The starting design is a 70-residue helical minibinder set against a DUF2384 domain-containing protein from the Terrabacteria group, possibly a single domain of that protein.

Target: MAQVLEALARLADAPDTRSLVAADSTYDALVRMLDRPEVLAELRPRDPLAPARLRGLRLQQEILAAEGGSCSAQALAGALGITRQAIDKRRKRGALIGLSLGRRGYAYPVWQIGLAGLERVLAELRDLDPWTQAAYMLAPNRWLDGETPLSALRGGEIERVLAAARLYGEQIAA

Starting design: MSRSEFFFIFKAILELPEEEMAEALDELFEEILELPDEEAKTLIKLLLSEFGDNERIREFLDRVIEERRQ

Structure prediction before any mutation:
């Protein structure tokens, strides 16, 4: 049963990441098949974290699929009219969210395209890894009266989101 | 285990049956105790920020903090 988690790791080595919807749906189906009581009962004695790991992988798949899904660096570059190399540079400096899939490369949430103020918000969250930044953007936020940061930015409330993000980022900074 | 892996595991444990949650928390206790001090401090701050309203997680983190002082 530990071999099943190894199989998921081997699937992360798939060579084509441009069609993340298709690759993600296959990966997502495998994760859902493993996240079942009868399978987990066999995994838990060897790995007590297996139920949480599989549920956590499902949560990551939800982030990848959220708000129109995710795309490759080449697809994002095409949408923005820049090079893939420029996408890589922006990702590395934290100017946009690139979600690491390990050896499968990076997935880029499409909801960030054209989102005014996003780079400034991400600067306030610089101590968070990209997966946590994406989760922040998509989750209801009590400092925004239950609205998500994504929804608030779409509504043009940039300064309101920046204030909330600054408070959140300062709580985490070491 | 990376900080994002811990983050998603803690989000997931809140959805688990009590027995599975308890087993996962016991394993996480050992994992966090093995972290370098700076990594543990940053992780604990993230978990308090995200899950500090949850009594079970707050009690768990209090245990981790106390054990690391010994």
């Amino acid at each position: 049963m530990a071999q099943v988690l190894e199989a998921l790791a081997r699937l992360a080595d798939a060579p084509d990441t441009r069609s993340l919807v298709a690759a993600d749906s296959t990966y997502d189906a495998l994760v859902r098949m493993l996240d079942r009581p009868e399978v987990l009962a066999e995994l838990r004695p060897r790995d007590p974290l297996a139920p949480a790991r599989l549920r956590g992988l499902r949560l990551q798949q939800e982030i990848l699929a959220a708000e129109g899904g995710s795309c490759s660096a080449q697809a994002l570059a095409g949408a923005l009219g820049i090079t893939r190399q420029a996408i890589d540079k922006r990702r590395k400096r934290g100017a946009l969210i690139g979600l690491s899939l390990g050896r499968r490369g990076y997935a880029y949430p499409v909801w960030q395209i054209g989102l005014a103020g996003l780079e400034r918000v991400l600067a306030e969250l610089r101590d968070l890894d990209p997966w946590t930044q994406a989760a922040y953007m998509l989750a209801p936020n009590r400092w925004l009266d239950g609205e998500t940061p994504l929804s608030a930015l779409r509504g043009g409330e940039i300064e309101r989101v920046l204030a909330a993000a600054r408070l959140y980022g300062e709580q985490i900074a070491a | 285990m990376s900080r994002s892996e811990f983050f998603f595991i803690f989000k997931a444990i809140l959805e688990l049956p009590e027995e599975e949650m308890a087993e996962a928390l016991d394993e996480l206790f050992e994992e966090i105790l093995e972290l370098p001090d700076e990594e543990a401090k940053t992780l604990i701050k993230l978990l308090l920020s995200e899950f500090g309203d949850n009594e079970r997680i707050r009690e768990f983190l209090d245990r981790v903090i106390e054990e690391r002082r010994q």

The binder's first helix lays Phe7 on the target's Thr132 and Ala135, and Phe8 on its Leu59, Gln60, Ile63 and Trp131. The second helix brings glutamates to the target's Arg44, while the third meets its Tyr168, Gln171 and Ile172. All structures and outcomes here are computed predictions, untested in the laboratory. Each step alters the best design so far and is compared with it, and its changes are kept only if it ranks higher.

## Step 1: A24V and L46Y

With A24V and L46Y, the design ranks far lower. The binder's Ala24 only grazes the target's Pro48 and Leu49, while Leu46 rests on the target's Ile172. Both replacements add bulk and could crowd the interface, but the variant has no reliable placement to show whether either does.

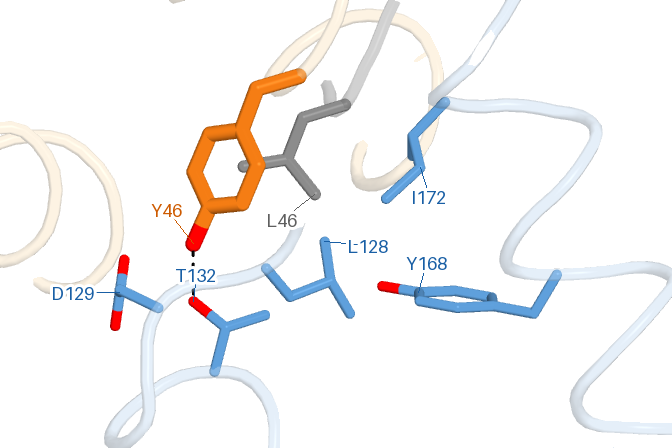
L46Y near the target's Leu128, Asp129, Thr132, Tyr168 and Ile172, with the old side chain gray, the new one orange and target residues blue. Dashes in these pictures mark polar contacts in a single prediction; the text counts only contacts that most of the models share.

## Step 2: I9D and E23D

Pairing I9D with E23D ranks far lower. Before the change, Ile9 lies against the target's Arg53 and Glu23 forms a salt bridge with its Arg44; afterwards, the binder's position is uncertain. Aspartate offers less nonpolar surface than isoleucine and less reach than glutamate, and either loss could matter.

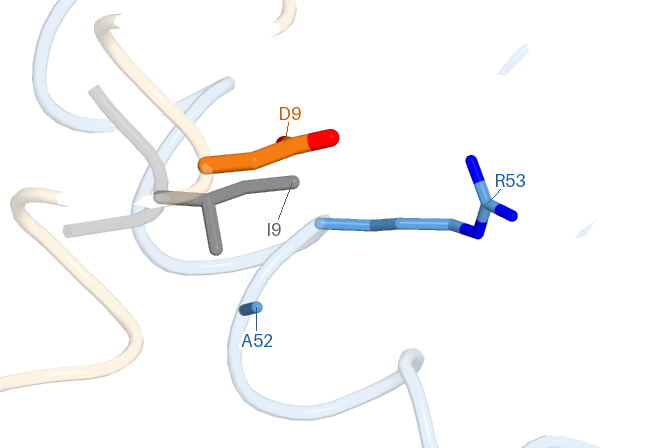
I9D beside the target's Ala52 and Arg53.

## Step 3: S4V and E55P

S4V and E55P together rank higher, and both are kept. Ser4 only brushes the target, whereas Val4 packs against its Asp129 and Trp131, plausibly because a branched nonpolar group suits the indole ring. Binder position 55 makes no lasting contact either way, though proline could affect the fourth helix, so the credit cannot be divided. Elsewhere, the binder's Ser49 gains packing on the target's Gln171 and its Asp53 on the target's Arg142, while its Arg3 loses a hydrogen bond to the backbone of target Asp127.

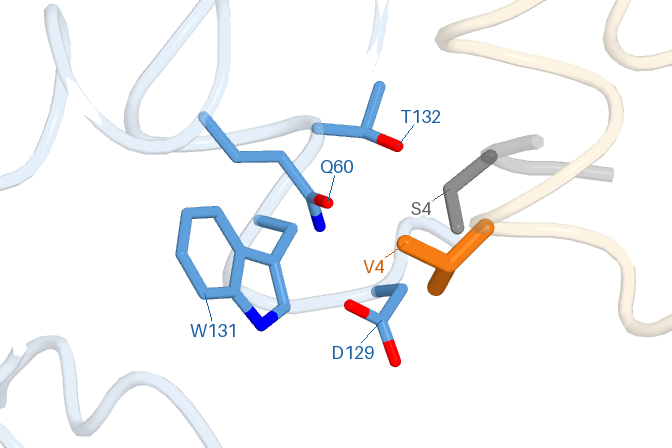
S4V with the target's Gln60, Asp129, Trp131 and Thr132.

## Step 4: F7D and K45F

The combination of F7D and K45F ranks far lower, with no dependable pose. Aspartate puts a charge where the Phe7 ring covers the target's Thr132 and Ala135, which is probably costly. A ring replacing Lys45, which skims the target's Ile172, may also contribute.

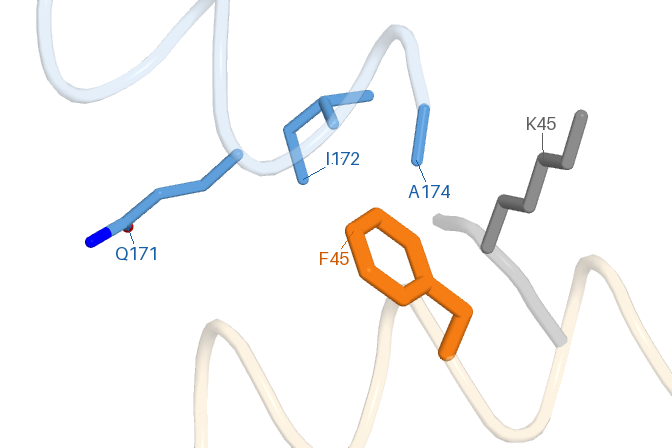
K45F near the target's Gln171, Ile172 and Ala174.

## Step 5: R3E

R3E alone ranks far lower and leaves the binder without a convincing placement. Arg3 has no steady target contact at this stage, so contacts do not explain the drop. Repulsion from the target's Asp127 or Asp129 is one untested possibility.

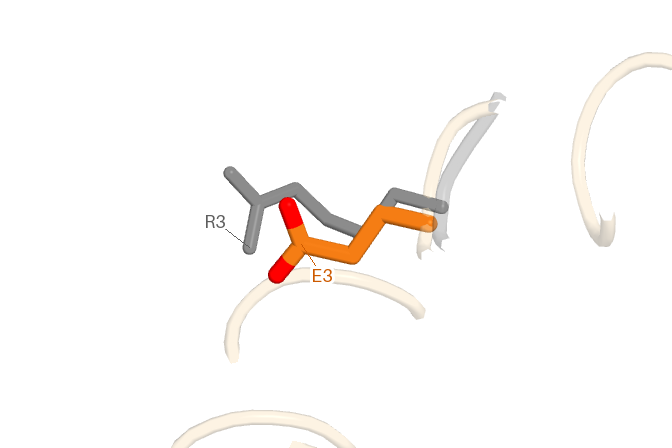
R3E, with the variant laid onto the earlier design's pose and no target residue near enough to draw.

## Step 6: M1Y and F7T

Introducing M1Y and F7T gives a design that ranks far lower and cannot be placed with confidence. Met1 only glances off the target's Leu49 and Arg53. Threonine is too small to replace the Phe7 ring over the target's Thr132 and Ala135, making it the likelier cause, although it is not tested alone.

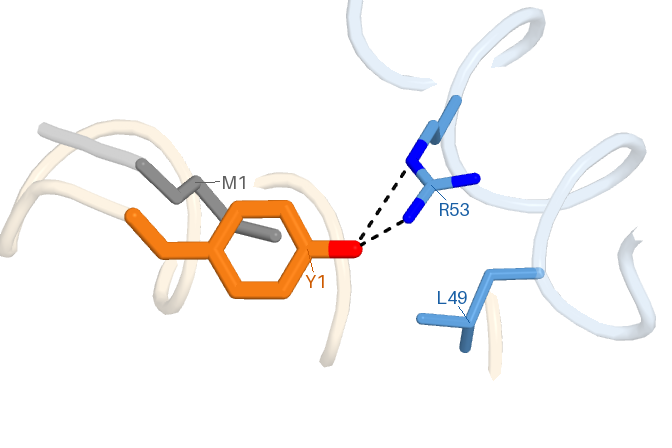
M1Y beside the target's Leu49 and Arg53.

## Step 7: E19R and L46Y

E19R with L46Y ranks far lower, again without a settled pose. Glu19 forms a salt bridge with the target's Arg44, which an arginine would tend to repel. Leu46, here lightly touching the target's Leu128 and Thr132, may lack room to become tyrosine. Either change could be responsible.

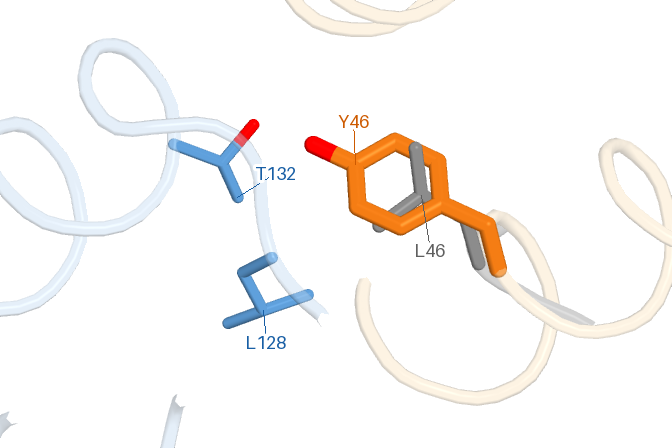
L46Y near the target's Leu128 and Thr132, with the variant laid onto the earlier design's pose.

## Step 8: S49A and R69S

After S49A and R69S the design ranks higher, so both carry forward. Ser49 hydrogen-bonds to the backbone of the target's Tyr168 and packs on Tyr168, Gln171 and Ile172. Ala49 gives up the bond but still lies against Tyr168 and Gln171. Alanine favors helices and has no hydroxyl to bury, which may help. Binder position 69 has no steady target contact before or after, and its share is unknown.

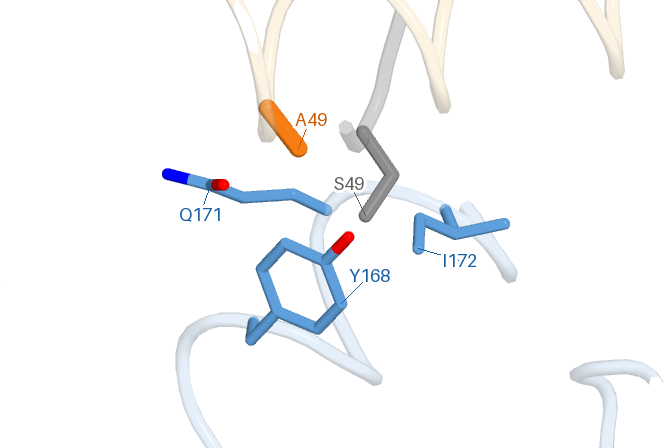
S49A against the target's Tyr168, Gln171 and Ile172.

## Step 9: E50T

By itself, E50T ranks higher and joins the best design so far. Thr50 retains the hydrogen bond that Glu50 makes to the target's Tyr168 and also packs against that residue. Its hydroxyl and methyl groups seem well matched to a tyrosine, which has both a polar tip and a nonpolar ring. The binder's Lys11 also gains contact with the target's Leu59.

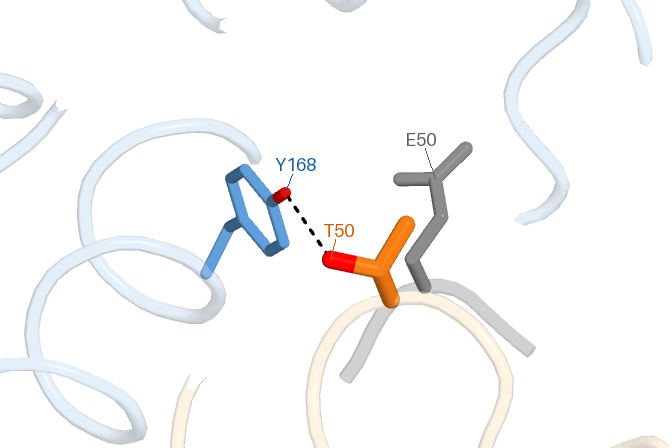
E50T beside the target's Tyr168.

## Step 10: E19D

E19D leaves the ranking about level and is not kept. Asp19 forms a salt bridge with the target's Arg44 just as Glu19 does, suggesting that this flexible partner accommodates either length of acid.

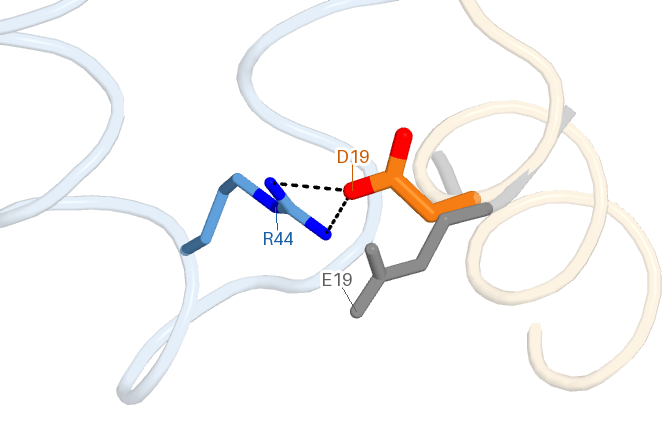
E19D with the target's Arg44.

## Step 11: V4F and E20Q

The design carrying V4F and E20Q ranks lower. Phe4 meets the target's Asp129 and Trp131 as valine does, so the extra bulk finds no new partner. Gln20 stays against the target's Arg44 and Pro51 but loses the salt bridge to Arg44. The binder's Arg3 regains its hydrogen bond to the backbone of target Asp127, without rescuing the result.

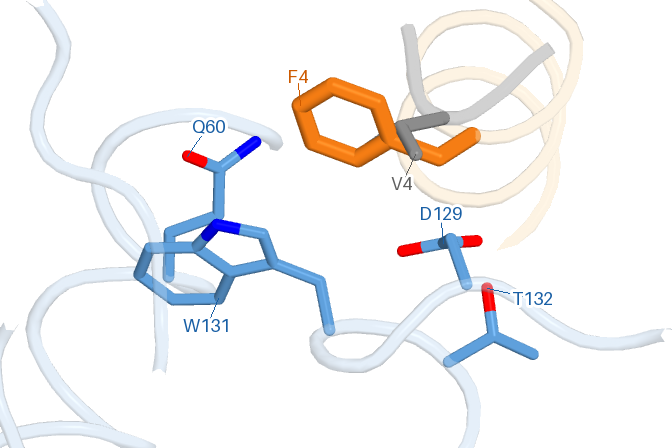
V4F among the target's Gln60, Asp129, Trp131 and Thr132.

## Step 12: E20I

With E20I, the design ranks about the same, and Glu20 stays. Ile20 preserves packing on the target's Arg44 and Pro51 without the salt bridge. That bridge therefore looks dispensable, perhaps because the binder's Glu19 and Glu23 also serve Arg44. This casts some suspicion on V4F in the previous step, though glutamine and isoleucine need not behave alike.

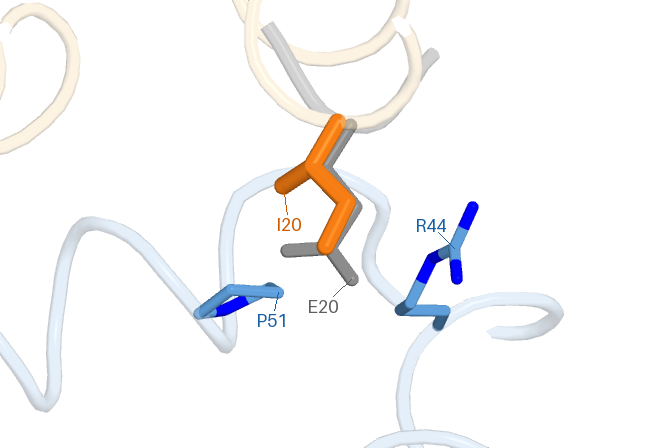
E20I beside the target's Arg44 and Pro51.

## Step 13: L28R and L46F

L28R plus L46F ranks far lower, and no trustworthy pose emerges. Leu28 packs on the target's Leu49, a nonpolar pairing poorly suited to arginine, and Leu46 packs on the target's Ile172. Each aromatic tried at binder position 46 accompanies a large drop, hinting at limited space, but always alongside another change.

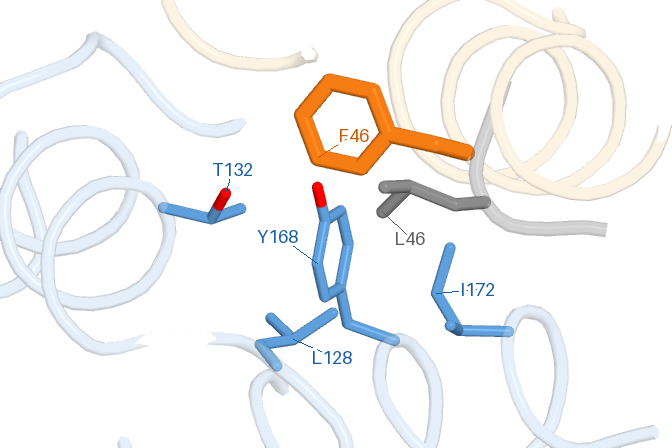
L46F near the target's Leu128, Thr132, Tyr168 and Ile172.

## Step 14: F8Q

The single change F8Q ranks far lower. Phe8 nestles among the target's Gly56, Leu59, Gln60, Ile63 and Trp131, whereas the glutamine variant has no clear position on the target. This largely nonpolar patch appears to need a broad hydrophobic side chain, for which an amide is a poor substitute.

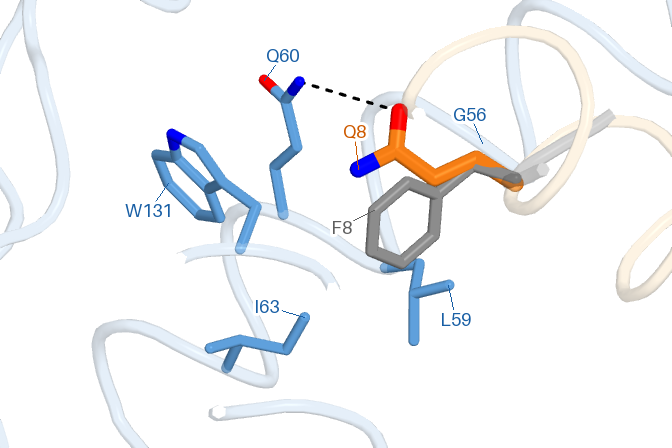
F8Q amid the target's Gly56, Leu59, Gln60, Ile63 and Trp131.

## Step 15: L16I and L28M

Making L16I and L28M barely alters the ranking, and neither is adopted. Ile16 keeps leucine's contacts with the target's Pro51 and Ala52 and adds one with Arg55, while Met28 still rests on the target's Leu49. Both sites seem to tolerate similar nonpolar side chains.

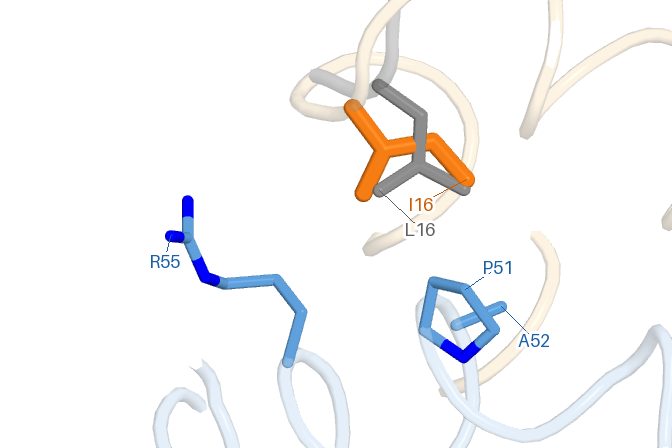
L16I with the target's Pro51, Ala52 and Arg55.

## Step 16: F7M and E23A

Together, F7M and E23A rank far lower. Met7 holds the target's Thr132 but loses the contact that phenylalanine makes with Ala135, and Ala23 gives up the salt bridge to the target's Arg44. The binder's Lys11 and Thr50 also stop packing on the target's Leu59 and Tyr168, respectively. These scattered losses suggest a looser fit, which either change could cause.

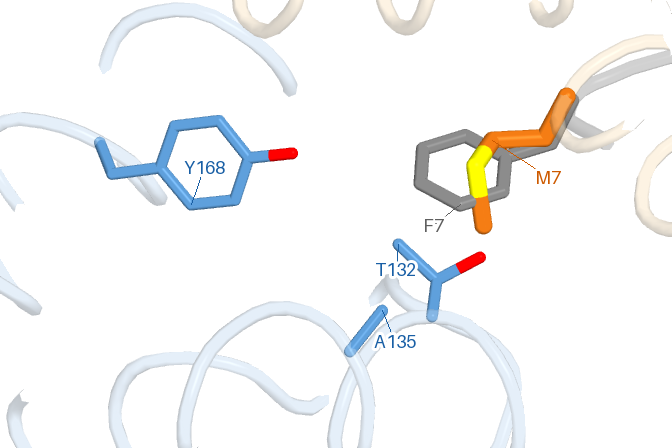
F7M near the target's Thr132, Ala135 and Tyr168.

## The final design

The best design overall comes from step 9 and carries S4V, E55P, S49A, R69S and E50T. It ranks far higher than the start, and its interface is predicted with confidence.

Final design: MSRVEFFFIFKAILELPEEEMAEALDELFEEILELPDEEAKTLIKLLLATFGDNPRIREFLDRVIEERSQ

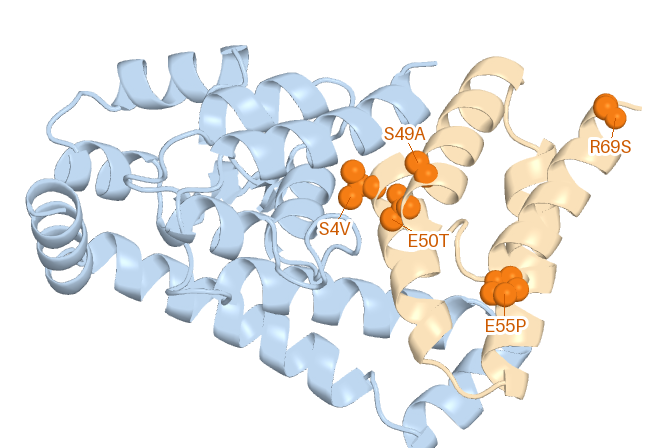
The final complex, with the target pale blue, the binder pale orange and side chains that differ from the start as orange spheres.

## What the target wants

The predictions favor a hydrophobic first helix, with Phe8 on the target's patch around Leu59, Ile63 and Trp131, Phe7 over its Thr132 and Ala135, and a compact valine at position 4. Evidence for Phe8 is direct, whereas positions 4 and 7 are only changed in pairs. On the third helix, they favor Thr50 against the target's Tyr168, with a small Ala49 beside it and Leu46 on the target's Ile172.

Around the target's Arg44, the modelled preference is for acids at binder positions 19 and 23, while position 20 also accepts isoleucine. Binder positions 9, 16 and 28 appear best left aliphatic, facing the target's stretch from Leu49 to Arg53.

The clearest things to avoid in these predictions are glutamine at binder position 8 and glutamate at position 3. Paired changes also caution against replacing Phe7, putting aromatics at 4 or 46, charging 9 or 28, making 19 positive, or shortening Glu23.